# Designing a minibinder for a bifunctional DNA primase/polymerase

The target is the bifunctional DNA primase/polymerase of Mycoplasmopsis felis.

Target sequence: MLNNEALKTFLSESDYIILNDKKQPLKAFKDGQNVHKLNEVISESNLGLLLKGQWVVIDVDCKDHPEAAKKMIDIIDRYGWQCNIMKTTRGIHLWFQAPSIKDIKNMVEVITPVGIMVDVKCAERNSYVVIKKDGVMRQWLQFFDLVDYLPLELTPISNKAFKEIDSPINLQKGVDVITYFPEFTL

Starting binder sequence: MSKREYKALQLIRALIVAYRWDMRESGSLTREQRRWYRRKLRKLYRRFGDNRRFRRLYRKMMALL

All structures and outcomes here come from comparing computed models, not from measurements.

## The first helix and its supporting contacts

Trial 1 combines Val17Gly in the binder's first helix with Leu57Glu in its third. Val17 rests against target Pro113, Ile157 and Phe162, and Leu57 against target Phe184 and Leu186. Once both substitutions are made, the binder is predicted to hold the target far more loosely, so the starting design remains the running best. The variant cannot be placed reliably, but both changes remove hydrophobic surface, and glycine may also destabilize the helix.

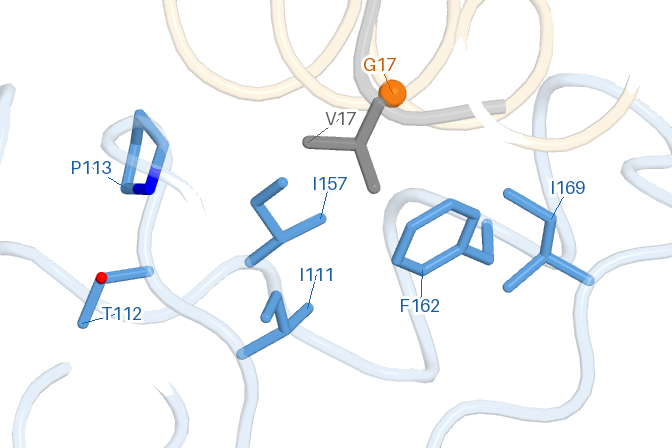
Val17Gly near target Pro113, Ile157 and Phe162, with the old side chain in gray, the new residue in orange and target residues in blue. Throughout, dashed lines are the polar contacts of just the one model drawn; the discussion ignores those that don't recur across predictions.

Trial 2 pairs Gln10Ala with Ile16Val, both in the first helix. Gln10 hydrogen-bonds to the backbone of target Pro156 and Ser158, while Ile16 touches target Phe184. For this variant, predicted binding strength shrinks sharply, and it is dropped. Val16 still reaches Phe184, but Ala10 only grazes target Ile157 and Ala161, and binder Lys60 loses its bond to the backbone of target Thr185. The missing glutamine bonds are a plausible cause, though neither substitution is tested alone.

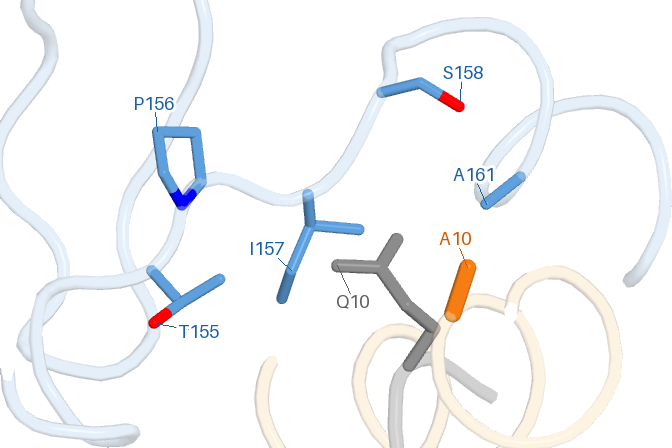
Gln10Ala beside target Pro156, Ile157, Ser158 and Ala161.

Trial 3 tries Leu11Ala and Leu57Ile. Leu11 lies against Ala161 and Glu164 in a target helix, and Leu57 against target Phe184 and Leu186. The variant is predicted to bind much worse and is discarded. There is no trustworthy model of its contacts; alanine may leave a gap, and branched isoleucine may fit differently from leucine.

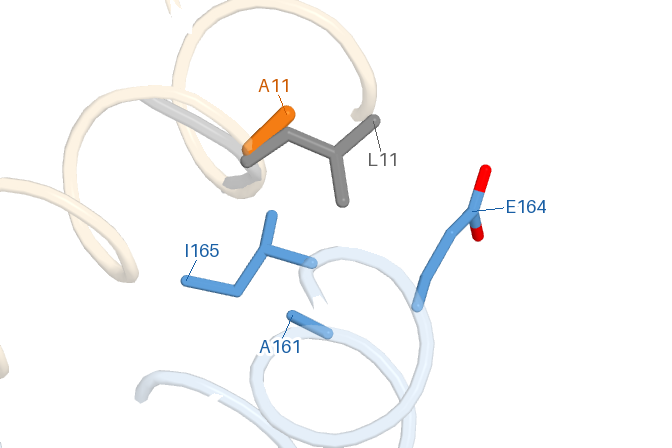
Leu11Ala, laid onto the earlier design's pose, with target Ala161, Glu164 and Ile165.

## Along the target from Phe162 to Val177

Trial 4 makes Lys40Met and Arg47Lys in the second helix. Lys40 only brushes target Ile165 and Asp166, whereas Arg47 forms a salt bridge with target Glu164. With this pair, modelled binding weakens, so neither is kept. Met40 settles against Ile165, but Lys47 finds no lasting partner. Lysine keeps the charge, so the lost bridge may reflect its shorter reach.

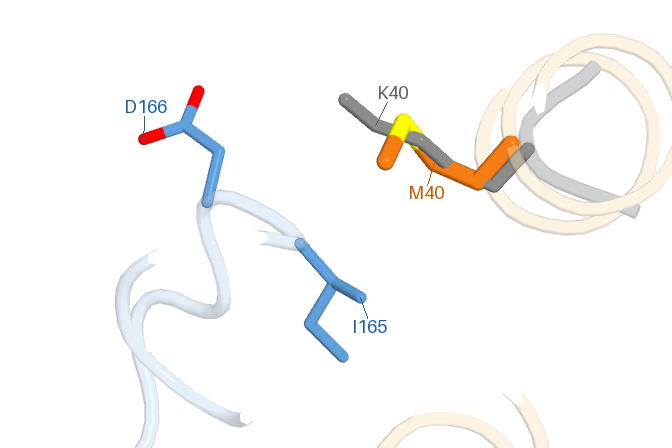
Lys40Met next to target Ile165 and Asp166.

Trial 5 introduces Ala18Tyr and Trp21Ile in the first helix. Ala18 scarcely reaches target Ser167 and Ile169, and Trp21 leans on target Ile169, Asp176 and Val177. The predicted change in binding is an increase, and this variant becomes the running best.

Tyr18 hydrogen-bonds to the backbone of target Phe162 and nestles among that residue, Ile165, Ser167, Ile169 and Leu171. Ile21 meets target Ile169, Val175 and Val177. A few contacts disappear, including the salt bridge from binder Lys7 to target Glu164. Tyrosine seems to fill a largely hydrophobic space that alanine leaves empty, although the gain belongs to the pair.

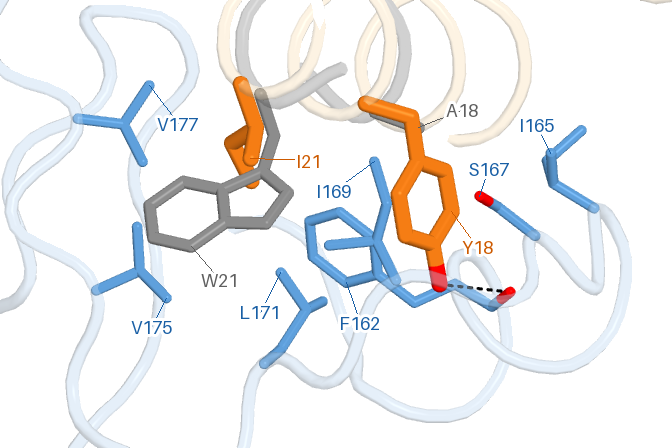
Ala18Tyr and Trp21Ile among target Phe162, Ile165, Ile169, Leu171 and Val177.

## The hydrophobic face of the first helix

Trial 6 adds Tyr6Arg and Arg13Phe. Tyr6 touches target Ile101, Asp103 and Thr155. Arg13 lies along target Pro113, Leu152, Ile157 and Leu186, bonding to the Leu152 backbone and forming a salt bridge with target Glu153. The pair is expected to leave the binder attached more tightly, and both substitutions join the running best.

Arg6 makes only faint contact with Asp103, while Phe13 keeps Pro113, Ile157 and Leu186 and gives up the polar bonds. This nonpolar patch may prefer a ring to a partly buried charge, though the contacts alone do not explain the gain.

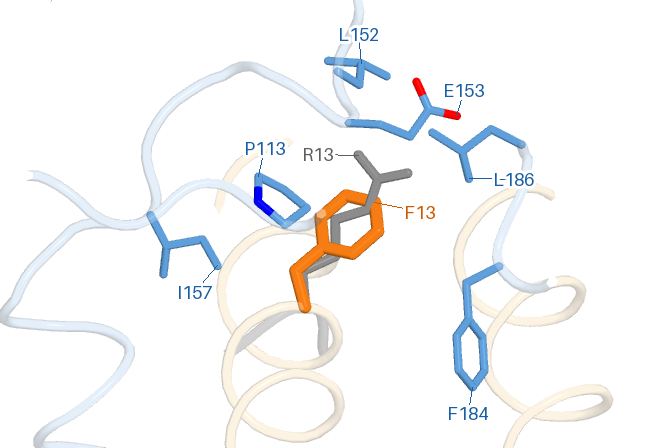
Arg13Phe with target Pro113, Leu152, Glu153, Ile157 and Leu186.

Trial 7 combines Ala14Leu with Ile21Trp. Ala14 sits against target Ala161 and Phe162, and Ile21 against target Ile169 and Val177. Once these are in place, the binder is predicted to bind about as before, and the running best stands.

Leu14 additionally reaches target Ile157 and Ile165, and Trp21 covers target Ile169, Leu171, Gly174 and Val175. Meanwhile, binder Phe13 loses target Ile157, and binder Val17 loses target Ile111 and Phe162. The larger side chains may gain contacts at their neighbors' expense.

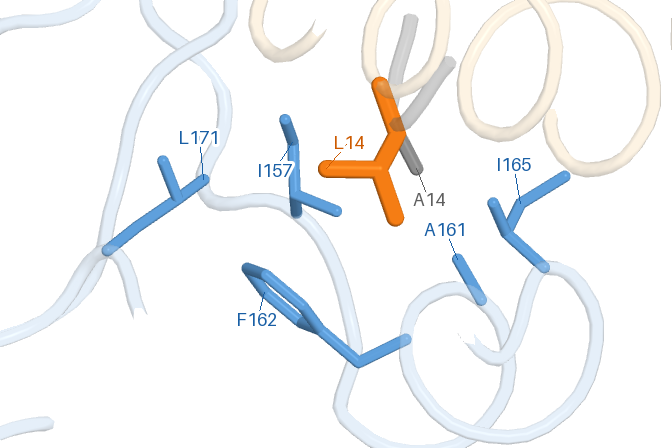
Ala14Leu among target Ile157, Ala161, Phe162, Ile165 and Leu171.

Trial 8 repeats Ala14Leu, now with Ile21Gln, starting from the same contacts. For this variant, computed binding strength falls steeply, and it is set aside. Leu14 touches the same residues as in trial 7, while Gln21 meets target Leu171 and Val177 but not Ile169. The two variants differ only at position 21, so with Leu14 present, glutamine fares far worse than tryptophan. A polar amide probably suits this greasy target loop poorly.

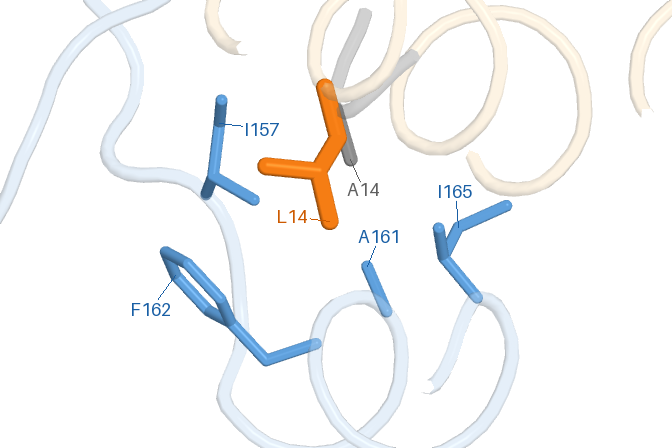
Ala14Leu with target Ile157, Ala161, Phe162 and Ile165.

## The flanking helices and the central patch

Trial 9 tests Trp36Ile in the second helix and Met61Trp in the third. Trp36 rests on target Ser167 and Pro168, and Met61 on target Phe184. The variant binds worse in the prediction and is not carried forward. Trp61 retains Phe184, but Ile36 has no consistent contact with the target. Losing the broad ring at position 36 may outweigh gains elsewhere, such as a bond from binder Lys40 to the backbone of target Asp166.

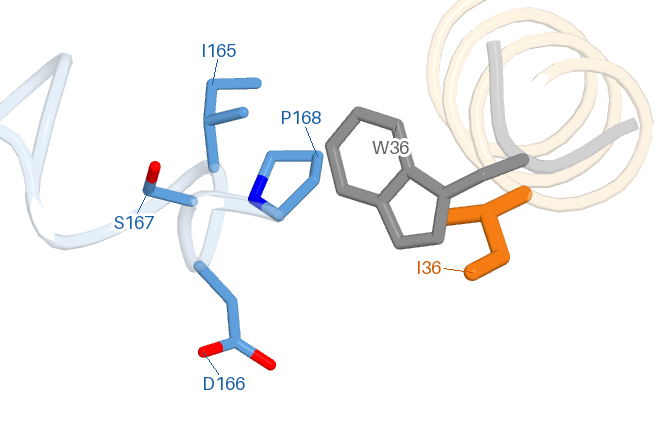
Trp36Ile beside target Asp166, Ser167 and Pro168.

Trial 10 pairs Phe13Val with Arg47Tyr. Phe13 contacts target Pro113, Ile157 and Leu186, and Arg47 bridges to target Glu164. With these substitutions, predicted binding weakens greatly, leaving the running best unchanged. No dependable arrangement of the complex emerges. Valine may be too short to span the patch and tyrosine cannot supply a positive charge, so either could contribute.

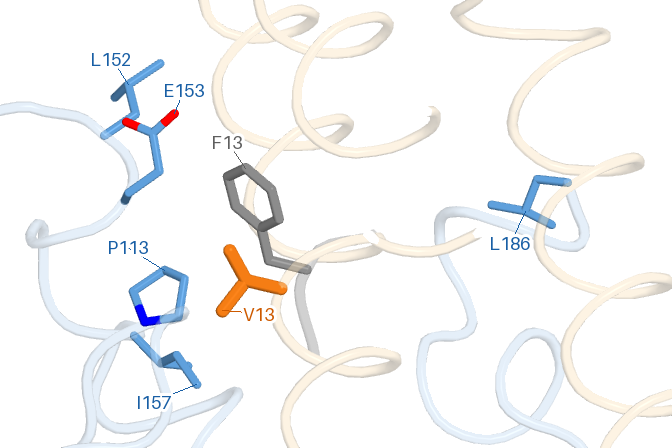
Phe13Val near target Pro113, Ile157 and Leu186.

Trial 11 makes Leu15Glu in the first helix and Leu44Phe in the second. Leu15 presses against target Ile165, which Leu44 only skims. The computed effect on binding is a large decrease, and the pair is dropped. The binder's placement is too uncertain to read contacts from. A carboxylate beside Ile165 would likely be costly, and phenylalanine might crowd the binder's helices.

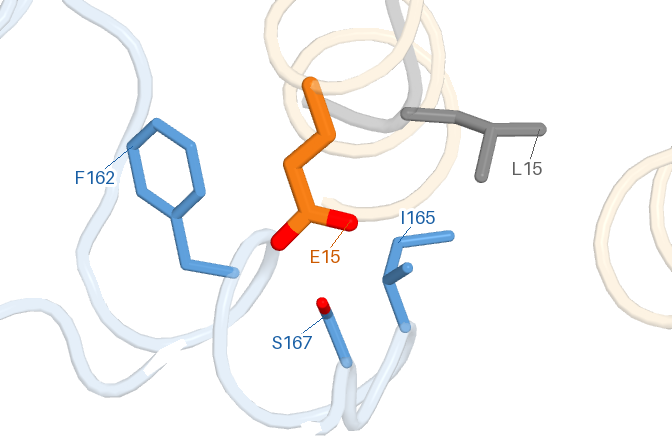
Leu15Glu, laid onto the earlier design's pose, with target Phe162, Ile165 and Ser167.

## The target's tail and the polar contacts

Trial 12 puts Leu57Arg and Met61Phe into the third helix. Both original residues touch target Phe184, and Leu57 also touches target Leu186. The pair is expected to leave the binder holding on about as tightly, so the running best stays. Arg57 keeps Leu186 and forms a salt bridge with target Glu153, while Phe61 hardly meets Phe184. The new bridge may offset the lost packing. That nearby acid might also have disfavored Glu57 in trial 1.

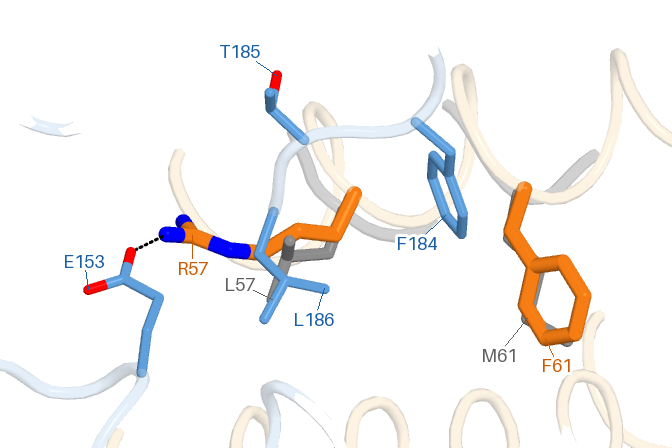
Leu57Arg and Met61Phe with target Glu153, Phe184 and Leu186.

Trial 13 combines Gln10Arg and Leu15Phe. Gln10 hydrogen-bonds to target Pro156 and Ser158 and touches target Ile157, while Leu15 lies on target Ile165. Once both are changed, the modelled binder binds much more loosely, and neither change is kept.

Arg10 bonds to the backbone of target Thr155 and Pro156 but misses Ser158, and Phe15 only grazes Ile165. Binder Tyr18 also loses its bond to target Phe162 and its contact with Ile165, suggesting that the bulkier pair disturbs how the first helix sits.

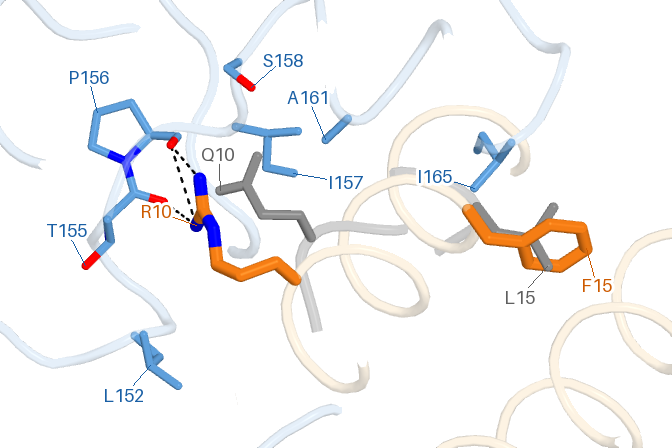
Gln10Arg and Leu15Phe with target Thr155, Pro156, Ser158 and Ile165.

Trial 14 tries Lys7Tyr in the first helix and Arg56Gln in the third. Lys7 is in marginal contact with target Glu164, while Arg56 bonds to the backbone of target Thr185 and rests on target Leu186. For this variant, predicted binding strength is roughly maintained, and the running best is retained. Tyr7 lies against target Lys160, Ala161 and Glu164, hydrogen-bonding to the glutamate, but Gln56 only brushes Leu186. Binder Gln10 and Tyr18 also lose bonds to the target backbone, so gains and losses may cancel.

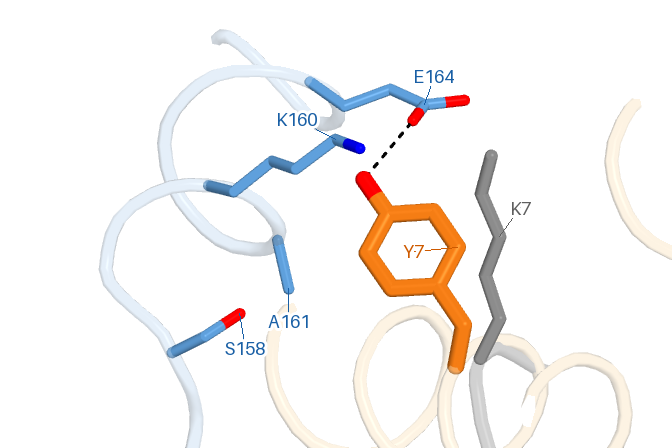
Lys7Tyr beside target Lys160, Ala161 and Glu164.

Trial 15 pairs Arg20Ile in the first helix with Tyr37Arg in the second. Arg20 runs along target Thr179 and Phe181 and bonds to the backbone of target Tyr180, while Tyr37 just reaches target Ile169. With these substitutions, predicted binding weakens, and they are dropped. Ile20 contacts target Ile178 instead, Arg37 has no stable target partner, and binder Arg24 loses its bond to the backbone of target Asp176. A looser grip on this target loop is a likely explanation.

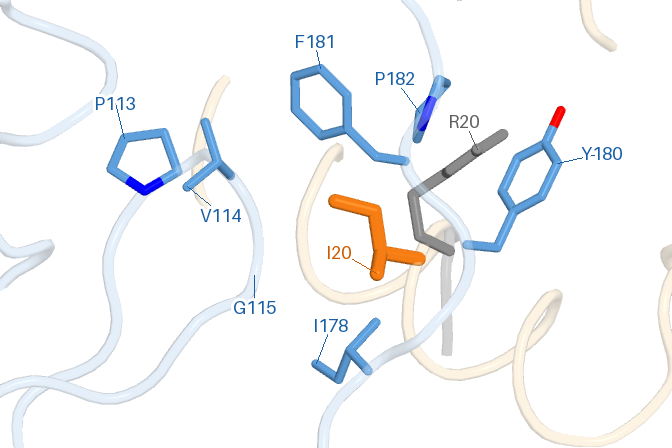
Arg20Ile near target Ile178, Tyr180 and Phe181.

## The interface as a whole

The best design overall comes from trial 6 and carries Tyr6Arg, Arg13Phe, Ala18Tyr and Trp21Ile. It is predicted to bind far better than the starting design, and its interface is modelled with confidence.

Final binder sequence: MSKRERKALQLIFALIVYYRIDMRESGSLTREQRRWYRRKLRKLYRRFGDNRRFRRLYRKMMALL

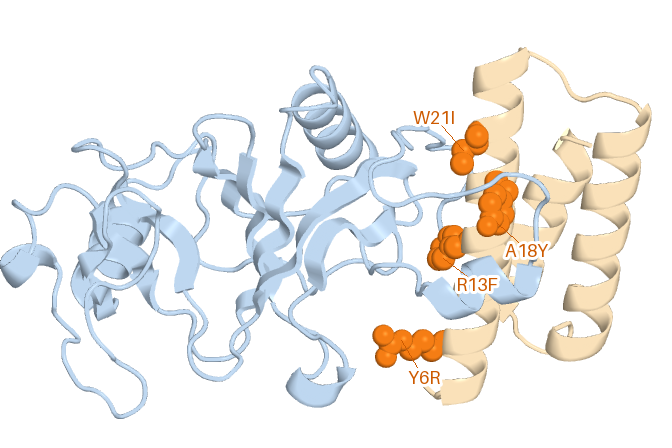
The whole final complex, with the target in pale blue, the binder in pale orange and side chains that differ from the start as orange spheres.

The predictions favor a first helix with a well-fitted hydrophobic face. Binder Phe13 and Val17 cover the patch around target Pro113, binder Leu11 and Leu15 meet target Ile165, and binder Tyr18 reaches the backbone of target Phe162. Position 21 does best with a hydrophobic side chain against target Ile169, while enlarging Ala14 shows no clear benefit.

Around that face, the models favor binder Gln10 and Arg20 for bonding to the target backbone, Arg47 opposite target Glu164, and Trp36 on target Pro168. The third helix covers target Phe184 and Leu186, and binder positions 7, 56, 57 and 61 tolerate some changes that trade one contact for another.

Because substitutions come in pairs, most single-position preferences remain inferences. With that caveat, the predictions argue against shrinking binder residues 11, 13 or 17, placing an acid at 15 or an amide at 21, and giving up the polar contacts at 10, 20 and 47.